# Shaping a helical minibinder against a VRR-NUC domain

The surface this binder covers has two adjoining parts: a helix bearing tryptophans and a valine-rich patch, and a set of strands bordered by a charged loop. It belongs to a VRR-NUC domain-containing protein from Nesterenkonia, and the binder lays three helices across it.

Target sequence: MRRQHTKRMSEAELQSAVVDMLTLYGWKWHHETDSRKSKRGFPDFIAAHTSGRLMLIELKGYNSRGRLGKVTVEQQQWLDVWRQVGAWIDGHQISSHAWKPENLHSGAILRALDIRKR

Starting binder: GENERARRYNRALIALARRLVEALARGPGGRAEVLRSQIQITQVIIEVLQDVRAFLERRGGPQVPEIIAVIDRLIRDKRARLRELQRELAAQ

In silico complex, binder last:
Amino acid sequence: MRRQHTKRMSEAELQSAVVDMLTLYGWKWHHETDSRKSKRGFPDFIAAHTSGRLMLIELKGYNSRGRLGKVTVEQQQWLDVWRQVGAWIDGHQISSHAWKPENLHSGAILRALDIRKR
Amino acid sequence: GENERARRYNRALIALARRLVEALARGPGGRAEVLRSQIQITQVIIEVLQDVRAFLERRGGPQVPEIIAVIDRLIRDKRARLRELQRELAAQ
């Protein structure tokens, strides 16, 4: 009863929404699920579009106590590699994202995945 | 390990970007260093793409071939860019 129980989206709920949008907008993706190899820090998703775009995506959601998951140092290192590589490639063909429920609610995720809006 | 590779890539790209900016600031006298820095940046980009490609091949999955196809096009484009830069440097 003392926890905030409004509008808190779990990581699994966010993942479901993101997968639906990836499918809707024509992206192909790979979801890394091997927890024993999570020490590499590789983010949860890599996604590609036939237009030539490539995304590295980490998702974070709220737990039952209302705390938001945090991007690990190892995950941030790979997100940073992708961001820097993307800065050298014309047309923003490579990008990296650390998304949380607020990014779904604001429309930021939709805008990133809807390549028609470029 | 894998984390060490990501750190190495980050440090390399930062250092190369700094060298490129410094070479650009020298104007025409820095042209060869601009080209060398661009060549090295392009080589790191190709290496990162190859690293991720190899990771995906080991993992497999129903959509991995289509993701690799996009990665392979990017690698091909970057290899072509690399050859252009190398030819330009040789003409200096």

All structures and binding effects here are computed, and only experiments could confirm them. Every substitution is in the binder, and each mutant is compared with the reference, the best design so far.

## Asn3 to Ser

What does Asn3 to Ser do at the start of helix 1?

Prediction: It is expected to make little difference. Both side chains rest against target Glu74, so the smaller polar group seems sufficient. The starting design remains the reference.

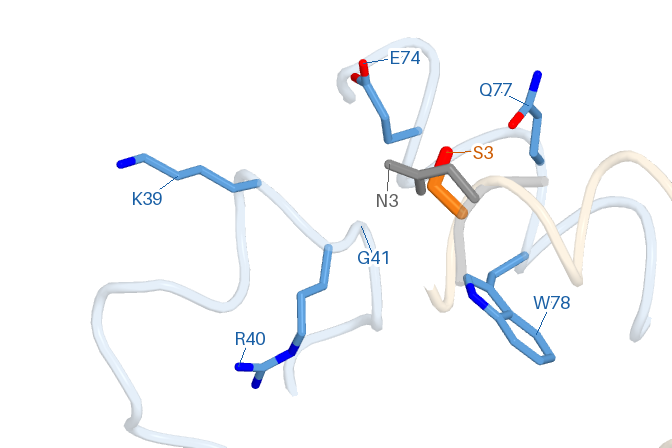
Asn3 to Ser near target Arg40 and Glu74, with the old side chain gray, the new one orange and target residues blue. Here and below, any dashes link polar atoms that lie close in one sampled model; only those that persist from model to model count as bonds in the text.

## Glu2 to Asp, Asn3 to Ser, Arg59 to Thr

How do three shorter side chains fare together?

Prediction: Binding is expected to hold steady. Asp2 still touches target Arg40 but loses the salt bridge. In the loop after helix 2, Thr59 trades salt bridges with target Glu32 and Asp34 for contact with His30, and escapes a like charge on Arg40. These ion pairs look dispensable, though gains and losses may cancel.

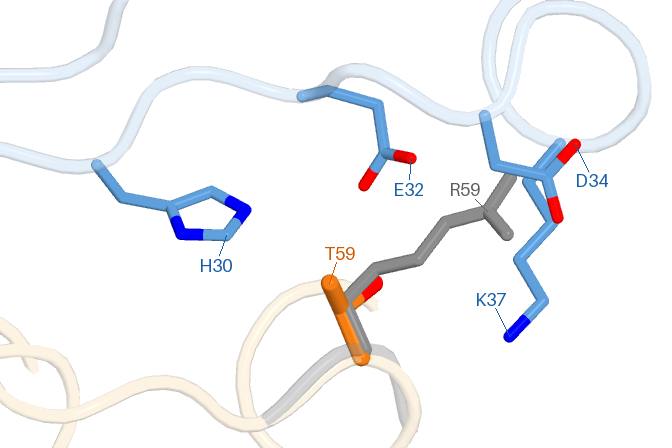
Arg59 to Thr beside target His30, Glu32 and Asp34.

## Ala6 to Asn, Leu56 to Met, Arg59 to Trp

What happens with these changes to helix 1, helix 2 and the loop?

Prediction: The combination is expected to hurt. Met56 keeps its partners, and Trp59 swaps salt bridges for packing around target His30 and Phe42. Asn6 moves from target Gln77 toward Val81, while binder Asn10 loses hydrogen bonds to the target's Gln77 backbone and Gln84. Crowding at position 6 is plausible, but no substitution is isolated.

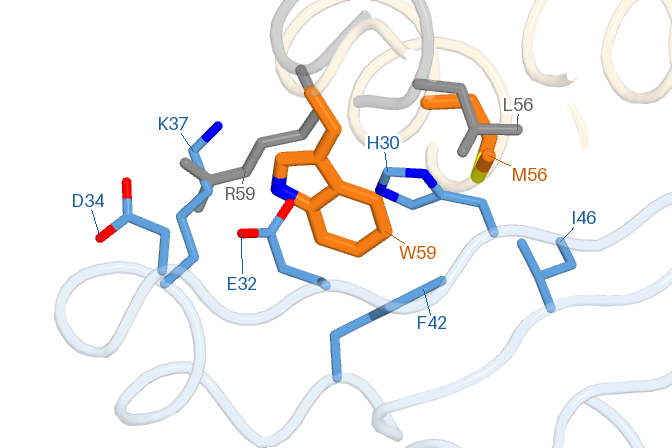
Arg59 to Trp and Leu56 to Met near target His30, Glu32, Phe42 and Ile46.

## Ala6 to Lys

How does helix 1 respond to Ala6 to Lys?

Prediction: This substitution is expected to hurt badly. Ala6 sits against target Gln77 and Trp78, whereas Lys6 meets Phe42 in a shifted pose, and binder Glu2 and Asn3 lose their contacts. A long, charged side chain probably cannot fit where a methyl group lets the helices approach closely.

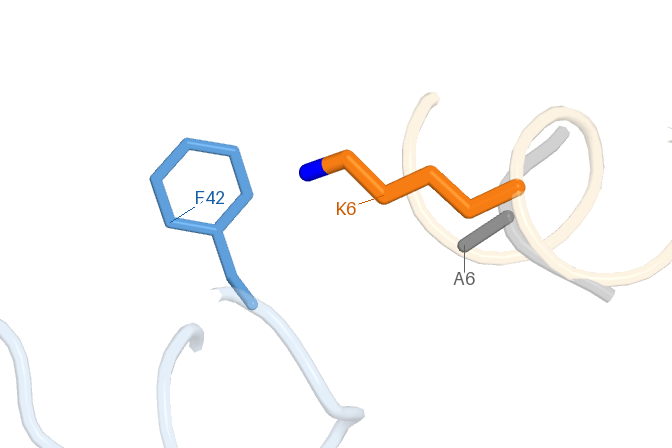
Ala6 to Lys near target Phe42, with the old binder overlaid on the new pose.

## Asp77 to Pro

What follows from Asp77 to Pro in helix 3?

Prediction: It is expected to help, and this mutant becomes the reference. Neither residue makes lasting contact with the target, but neighboring binder Lys78 gains a hydrogen bond to the backbone of target Trp88. Proline often bends helices and may reposition this one, although the contacts do not establish that.

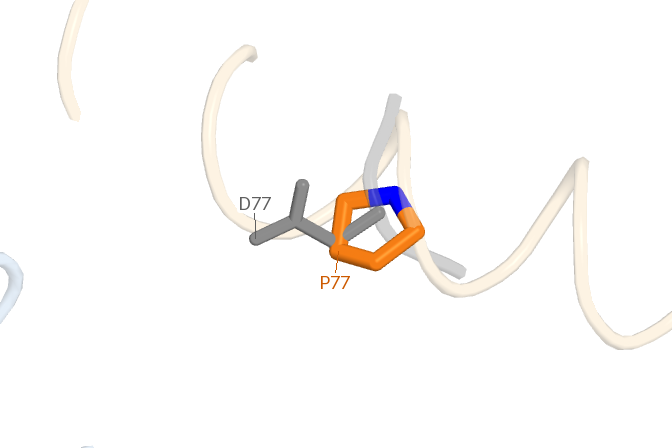
Asp77 to Pro, with no target residue near enough to draw.

## Glu66 to Asp

Does the length of this helix 3 acid matter?

Prediction: No real change is expected. Asp66 stays against target Lys28 without the salt bridge that glutamate made, suggesting that this pair contributes little.

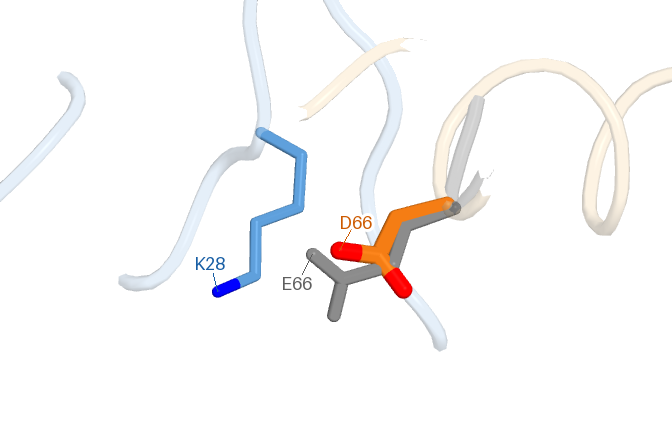
Glu66 to Asp beside target Lys28.

## Glu2 to Asp, Leu56 to Tyr, Arg59 to Gln

How does a ring at position 56 fare alongside two polar swaps?

Prediction: Together they are expected to hurt. Tyr56 keeps target His30 and Ile46, adds contacts including Phe42, and hydrogen-bonds to the Pro43 backbone. Gln59 loses the salt bridge to target Glu32, and Asp2 shifts from target Arg40 to Lys39, which also lies near binder Arg5, a like charge. The contacts single out no culprit.

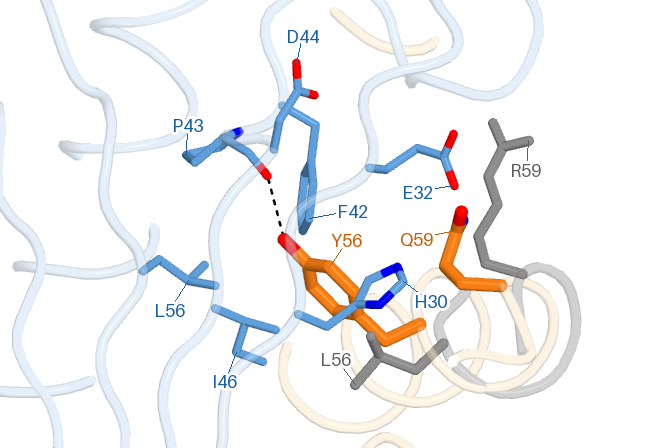
Leu56 to Tyr and Arg59 to Gln near target His30, Glu32, Phe42 and Pro43.

## Arg59 to Lys, Glu66 to Tyr, Leu74 to Asp

What comes of changing the loop and two sites on helix 3?

Prediction: The set is expected to hurt severely. The pose shifts, and none of the new residues holds a steady contact. Leu74 had packed against target Leu54, Gln93 and Ile94, a largely nonpolar patch where a carboxylate would be costly to bury. That is a likely cause, though the salt bridges to target Glu32 and Lys28 vanish too.

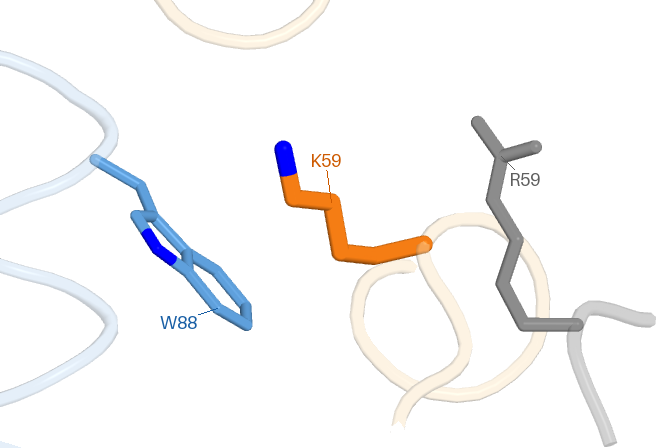
Arg59 to Lys with target Trp88, the old binder overlaid on the new pose.

## Glu2 to Leu

What does Glu2 to Leu do near the binder's tip?

Prediction: The expected effect is neutral. Leu2 leaves target Arg40 to pack on Trp78, and its backbone makes a hydrogen bond to that residue. Such a terminal position may be too mobile to profit from them.

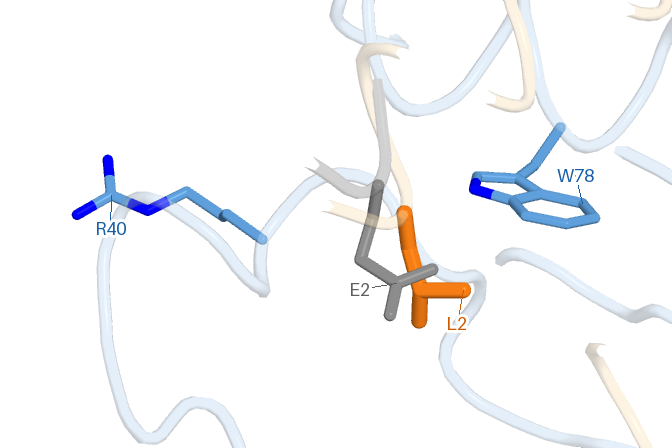
Glu2 to Leu near target Arg40 and Trp78.

## Glu2 to Asp, Asn3 to Ser, Leu49 to Ile

What if two shorter tip residues accompany an isomer swap in helix 2?

Prediction: This mutant is expected to match the reference. Asp2 forms a salt bridge with target Arg40, while Ser3 gives up a hydrogen bond to that residue's backbone. Ile49 keeps target Trp82 and adds Val85 and Ile94, so either hydrophobic shape appears to fit.

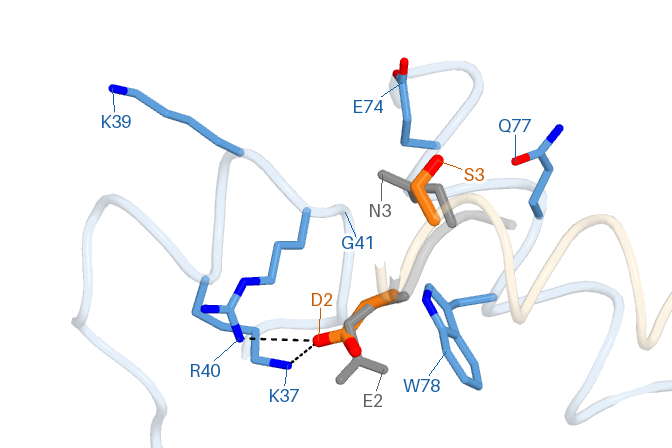
Asn3 to Ser and Glu2 to Asp near target Arg40, Glu74 and Trp78.

## Glu2 to Arg

Does reversing the charge at position 2 matter?

Prediction: Binding is expected to stay much the same. Arg2 lies against target Trp78 instead of Arg40. With acidic, nonpolar and basic residues all comparable, this position looks permissive.

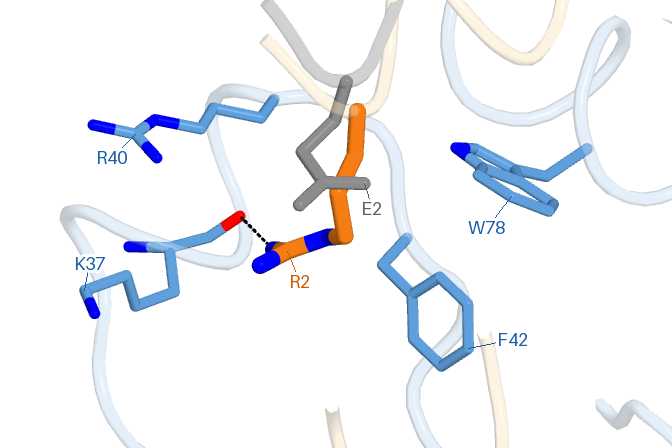
Glu2 to Arg near target Arg40 and Trp78.

## Arg7 to Met, Ile41 to Lys, Val48 to Ile

How do these substitutions in helices 1 and 2 combine?

Prediction: They are expected to hurt. Each keeps its target partners: Gln77 for Met7, Trp88 for Lys41, and Val81, Trp82 and Val85 for Ile48. Binder Lys78 loses its hydrogen bond to the Trp88 backbone. A charge beside that ring or extra bulk at position 48 could be responsible, but the contacts cannot say which.

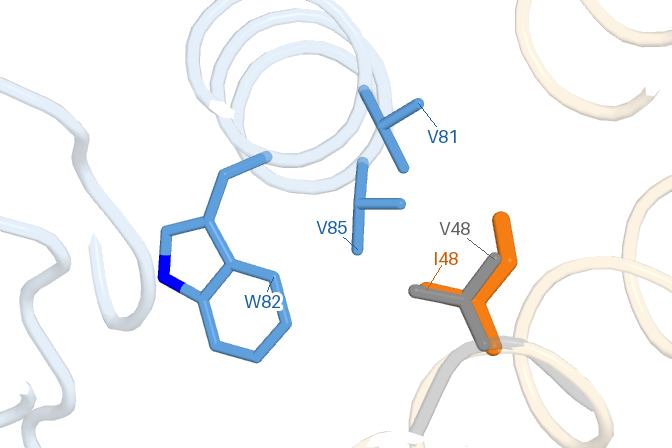
Val48 to Ile against target Val81, Trp82 and Val85.

## Leu13 to Asp, Ile67 to Leu, Val70 to Leu

What happens with one leucine removed from helix 1 and two added to helix 3?

Prediction: This trio is expected to hurt greatly, and no reliable binding arrangement emerges. In the reference, Leu13 meets target Gln84, Ile67 spans target Lys28, Trp29, His30 and Ala48, and Val70 covers target Ala48 and Gly52. The new charge or the reshaped packing over the strands could each be disruptive.

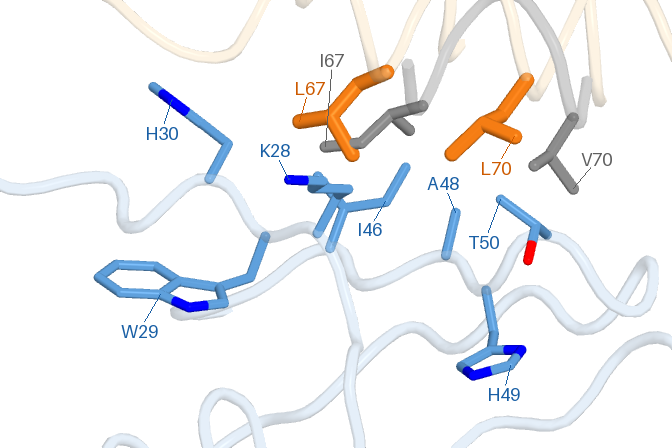
Ile67 to Leu and Val70 to Leu with target Lys28, Trp29, His30 and Ala48.

## Ile14 to Leu

Does moving a methyl branch in helix 1 change anything?

Prediction: Little change is expected. Ile14 only grazes target Gln84, and Leu14 sits more fully against it. Nonpolar contact with this polar side chain presumably earns little.

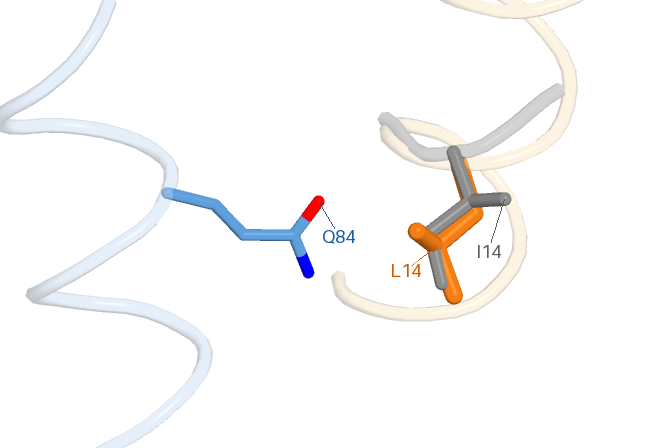
Ile14 to Leu beside target Gln84.

## Glu2 to Ile, Leu13 to Tyr, Phe55 to Arg

What results when helix 1 gains a ring and helix 2 loses one?

Prediction: The exchange is expected to hurt. Ile2 reaches target Phe42 and Trp78, and Tyr13 adds target Trp88. Arg55 forms a salt bridge with target Glu32 and keeps Phe42, but loses Ile46. The ion pair may be poor compensation for aromatic packing, although Tyr13 could also contribute, since nearby binder Asn10 loses contact with target Val81.

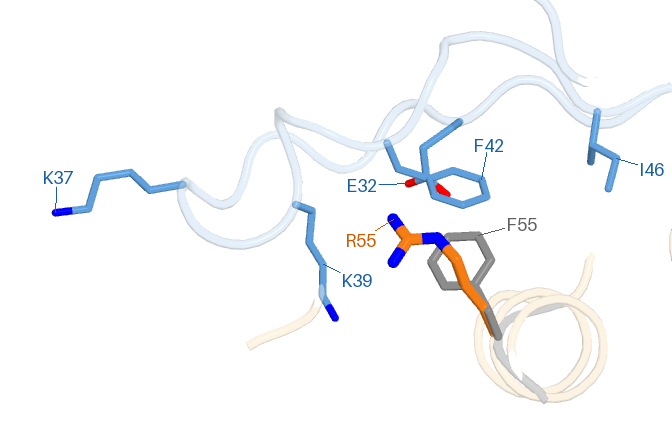
Phe55 to Arg near target Glu32, Phe42 and Ile46.

## Gly61 to Ala, Leu74 to Thr, Lys78 to Leu

What do a loop change and two helix 3 substitutions bring?

Prediction: They are expected to help, making this mutant the new reference. Ala61 brushes target His30, and Thr74 only skims the patch that leucine packed against. Leu78 loses the hydrogen bond to the target's Trp88 backbone but remains on Ile89, a natural partner for a nonpolar side chain. Binder Ile45 gains target Ile89 and binder Ile67 gains target Ile46, hinting at a snugger fit that cannot be credited to one substitution.

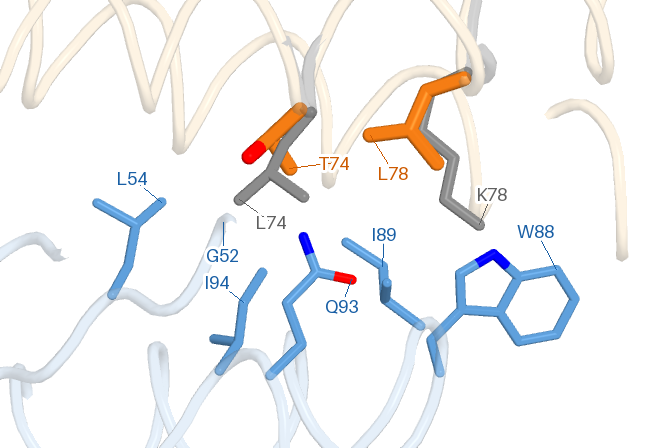
Leu74 to Thr and Lys78 to Leu near target Leu54, Trp88, Ile89 and Ile94.

## Ile41 to Ala, Gln63 to His, Ala80 to Arg

How does the reference take these changes to helices 2 and 3?

Prediction: They are expected to leave binding about level. Ala41 still touches target Trp88, and Arg80 finds no stable partner. His63 packs on target Lys28 and Trp29 without glutamine's hydrogen bond to the Trp29 backbone. Binder Asn10 also loses its bond to target Gln84, so neither bond appears essential.

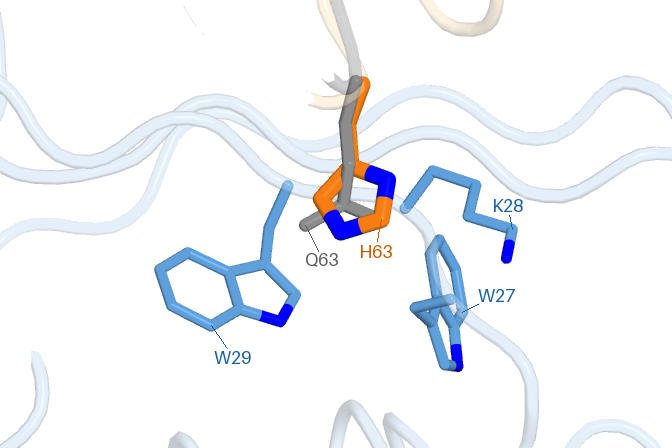
Gln63 to His beside target Trp27, Lys28 and Trp29.

## Glu2 to Lys, Leu56 to Tyr, Ala61 to Gly

What does tyrosine at position 56 do with these two companions?

Prediction: No appreciable difference is expected. Lys2 and Gly61 make only faint contact, with target Arg40 and His30 respectively. Tyr56 again adds target Phe42 and a hydrogen bond to the Pro43 backbone. The ring can evidently be accommodated, but its extra contacts bring no net gain here.

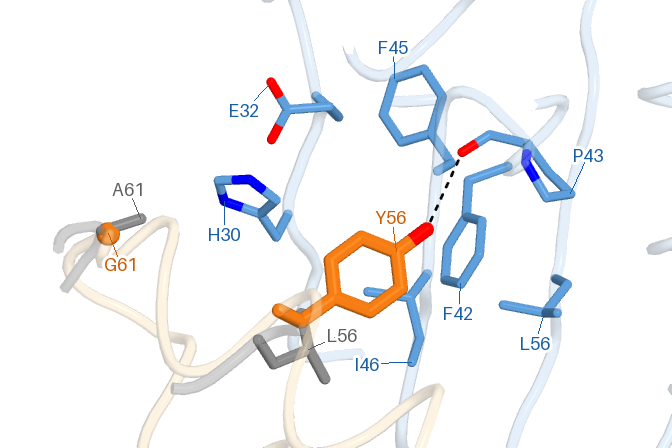
Leu56 to Tyr and Ala61 to Gly near target His30, Phe42, Pro43 and Ile46.

## What the target wants

The best design carries Asp77 to Pro, Gly61 to Ala, Leu74 to Thr and Lys78 to Leu. It is predicted to bind better than the start, with a confidently modelled interface.

Final binder: GENERARRYNRALIALARRLVEALARGPGGRAEVLRSQIQITQVIIEVLQDVRAFLERRGAPQVPEIIAVIDRTIRPLRARLRELQRELAAQ

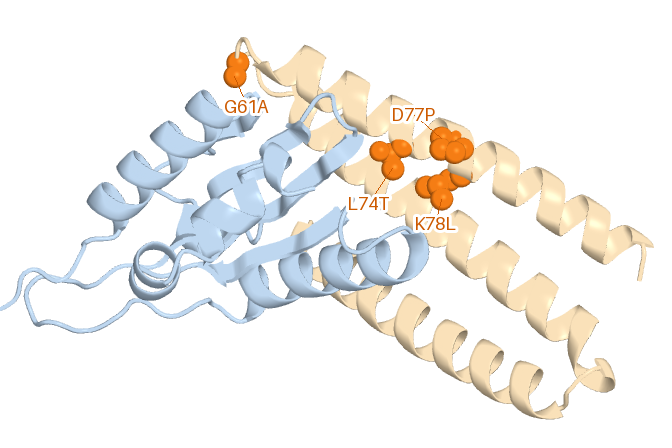
The final complex, with the target pale blue, the binder pale orange and side chains that differ from the start as orange spheres.

The predictions favor a close, largely nonpolar fit. Binder Ile45, Val48, Leu49 and Val52 cover target Val81, Trp82, Val85 and Trp88, while binder Phe55 meets target Phe42. Binder Leu56, Ile67, Val70 and Ile71 cover the strands around target His30, Ile46, Ala48 and Leu54. Binder Asn10 supplies hydrogen bonds to the target helix. Many of these positions were never varied alone, so their roles are inferred from the models.

The predictions also favor a small residue at binder position 6 and proline at 77, with neutral threonine at 74 and leucine at 78 supported as part of a group. Positions 2 and 3 are forgiving, and peripheral salt bridges seem optional. Avoid lysine at position 6, and be wary of charges at 13, 41, 55 and 74, each of which appeared only in combinations expected to weaken binding.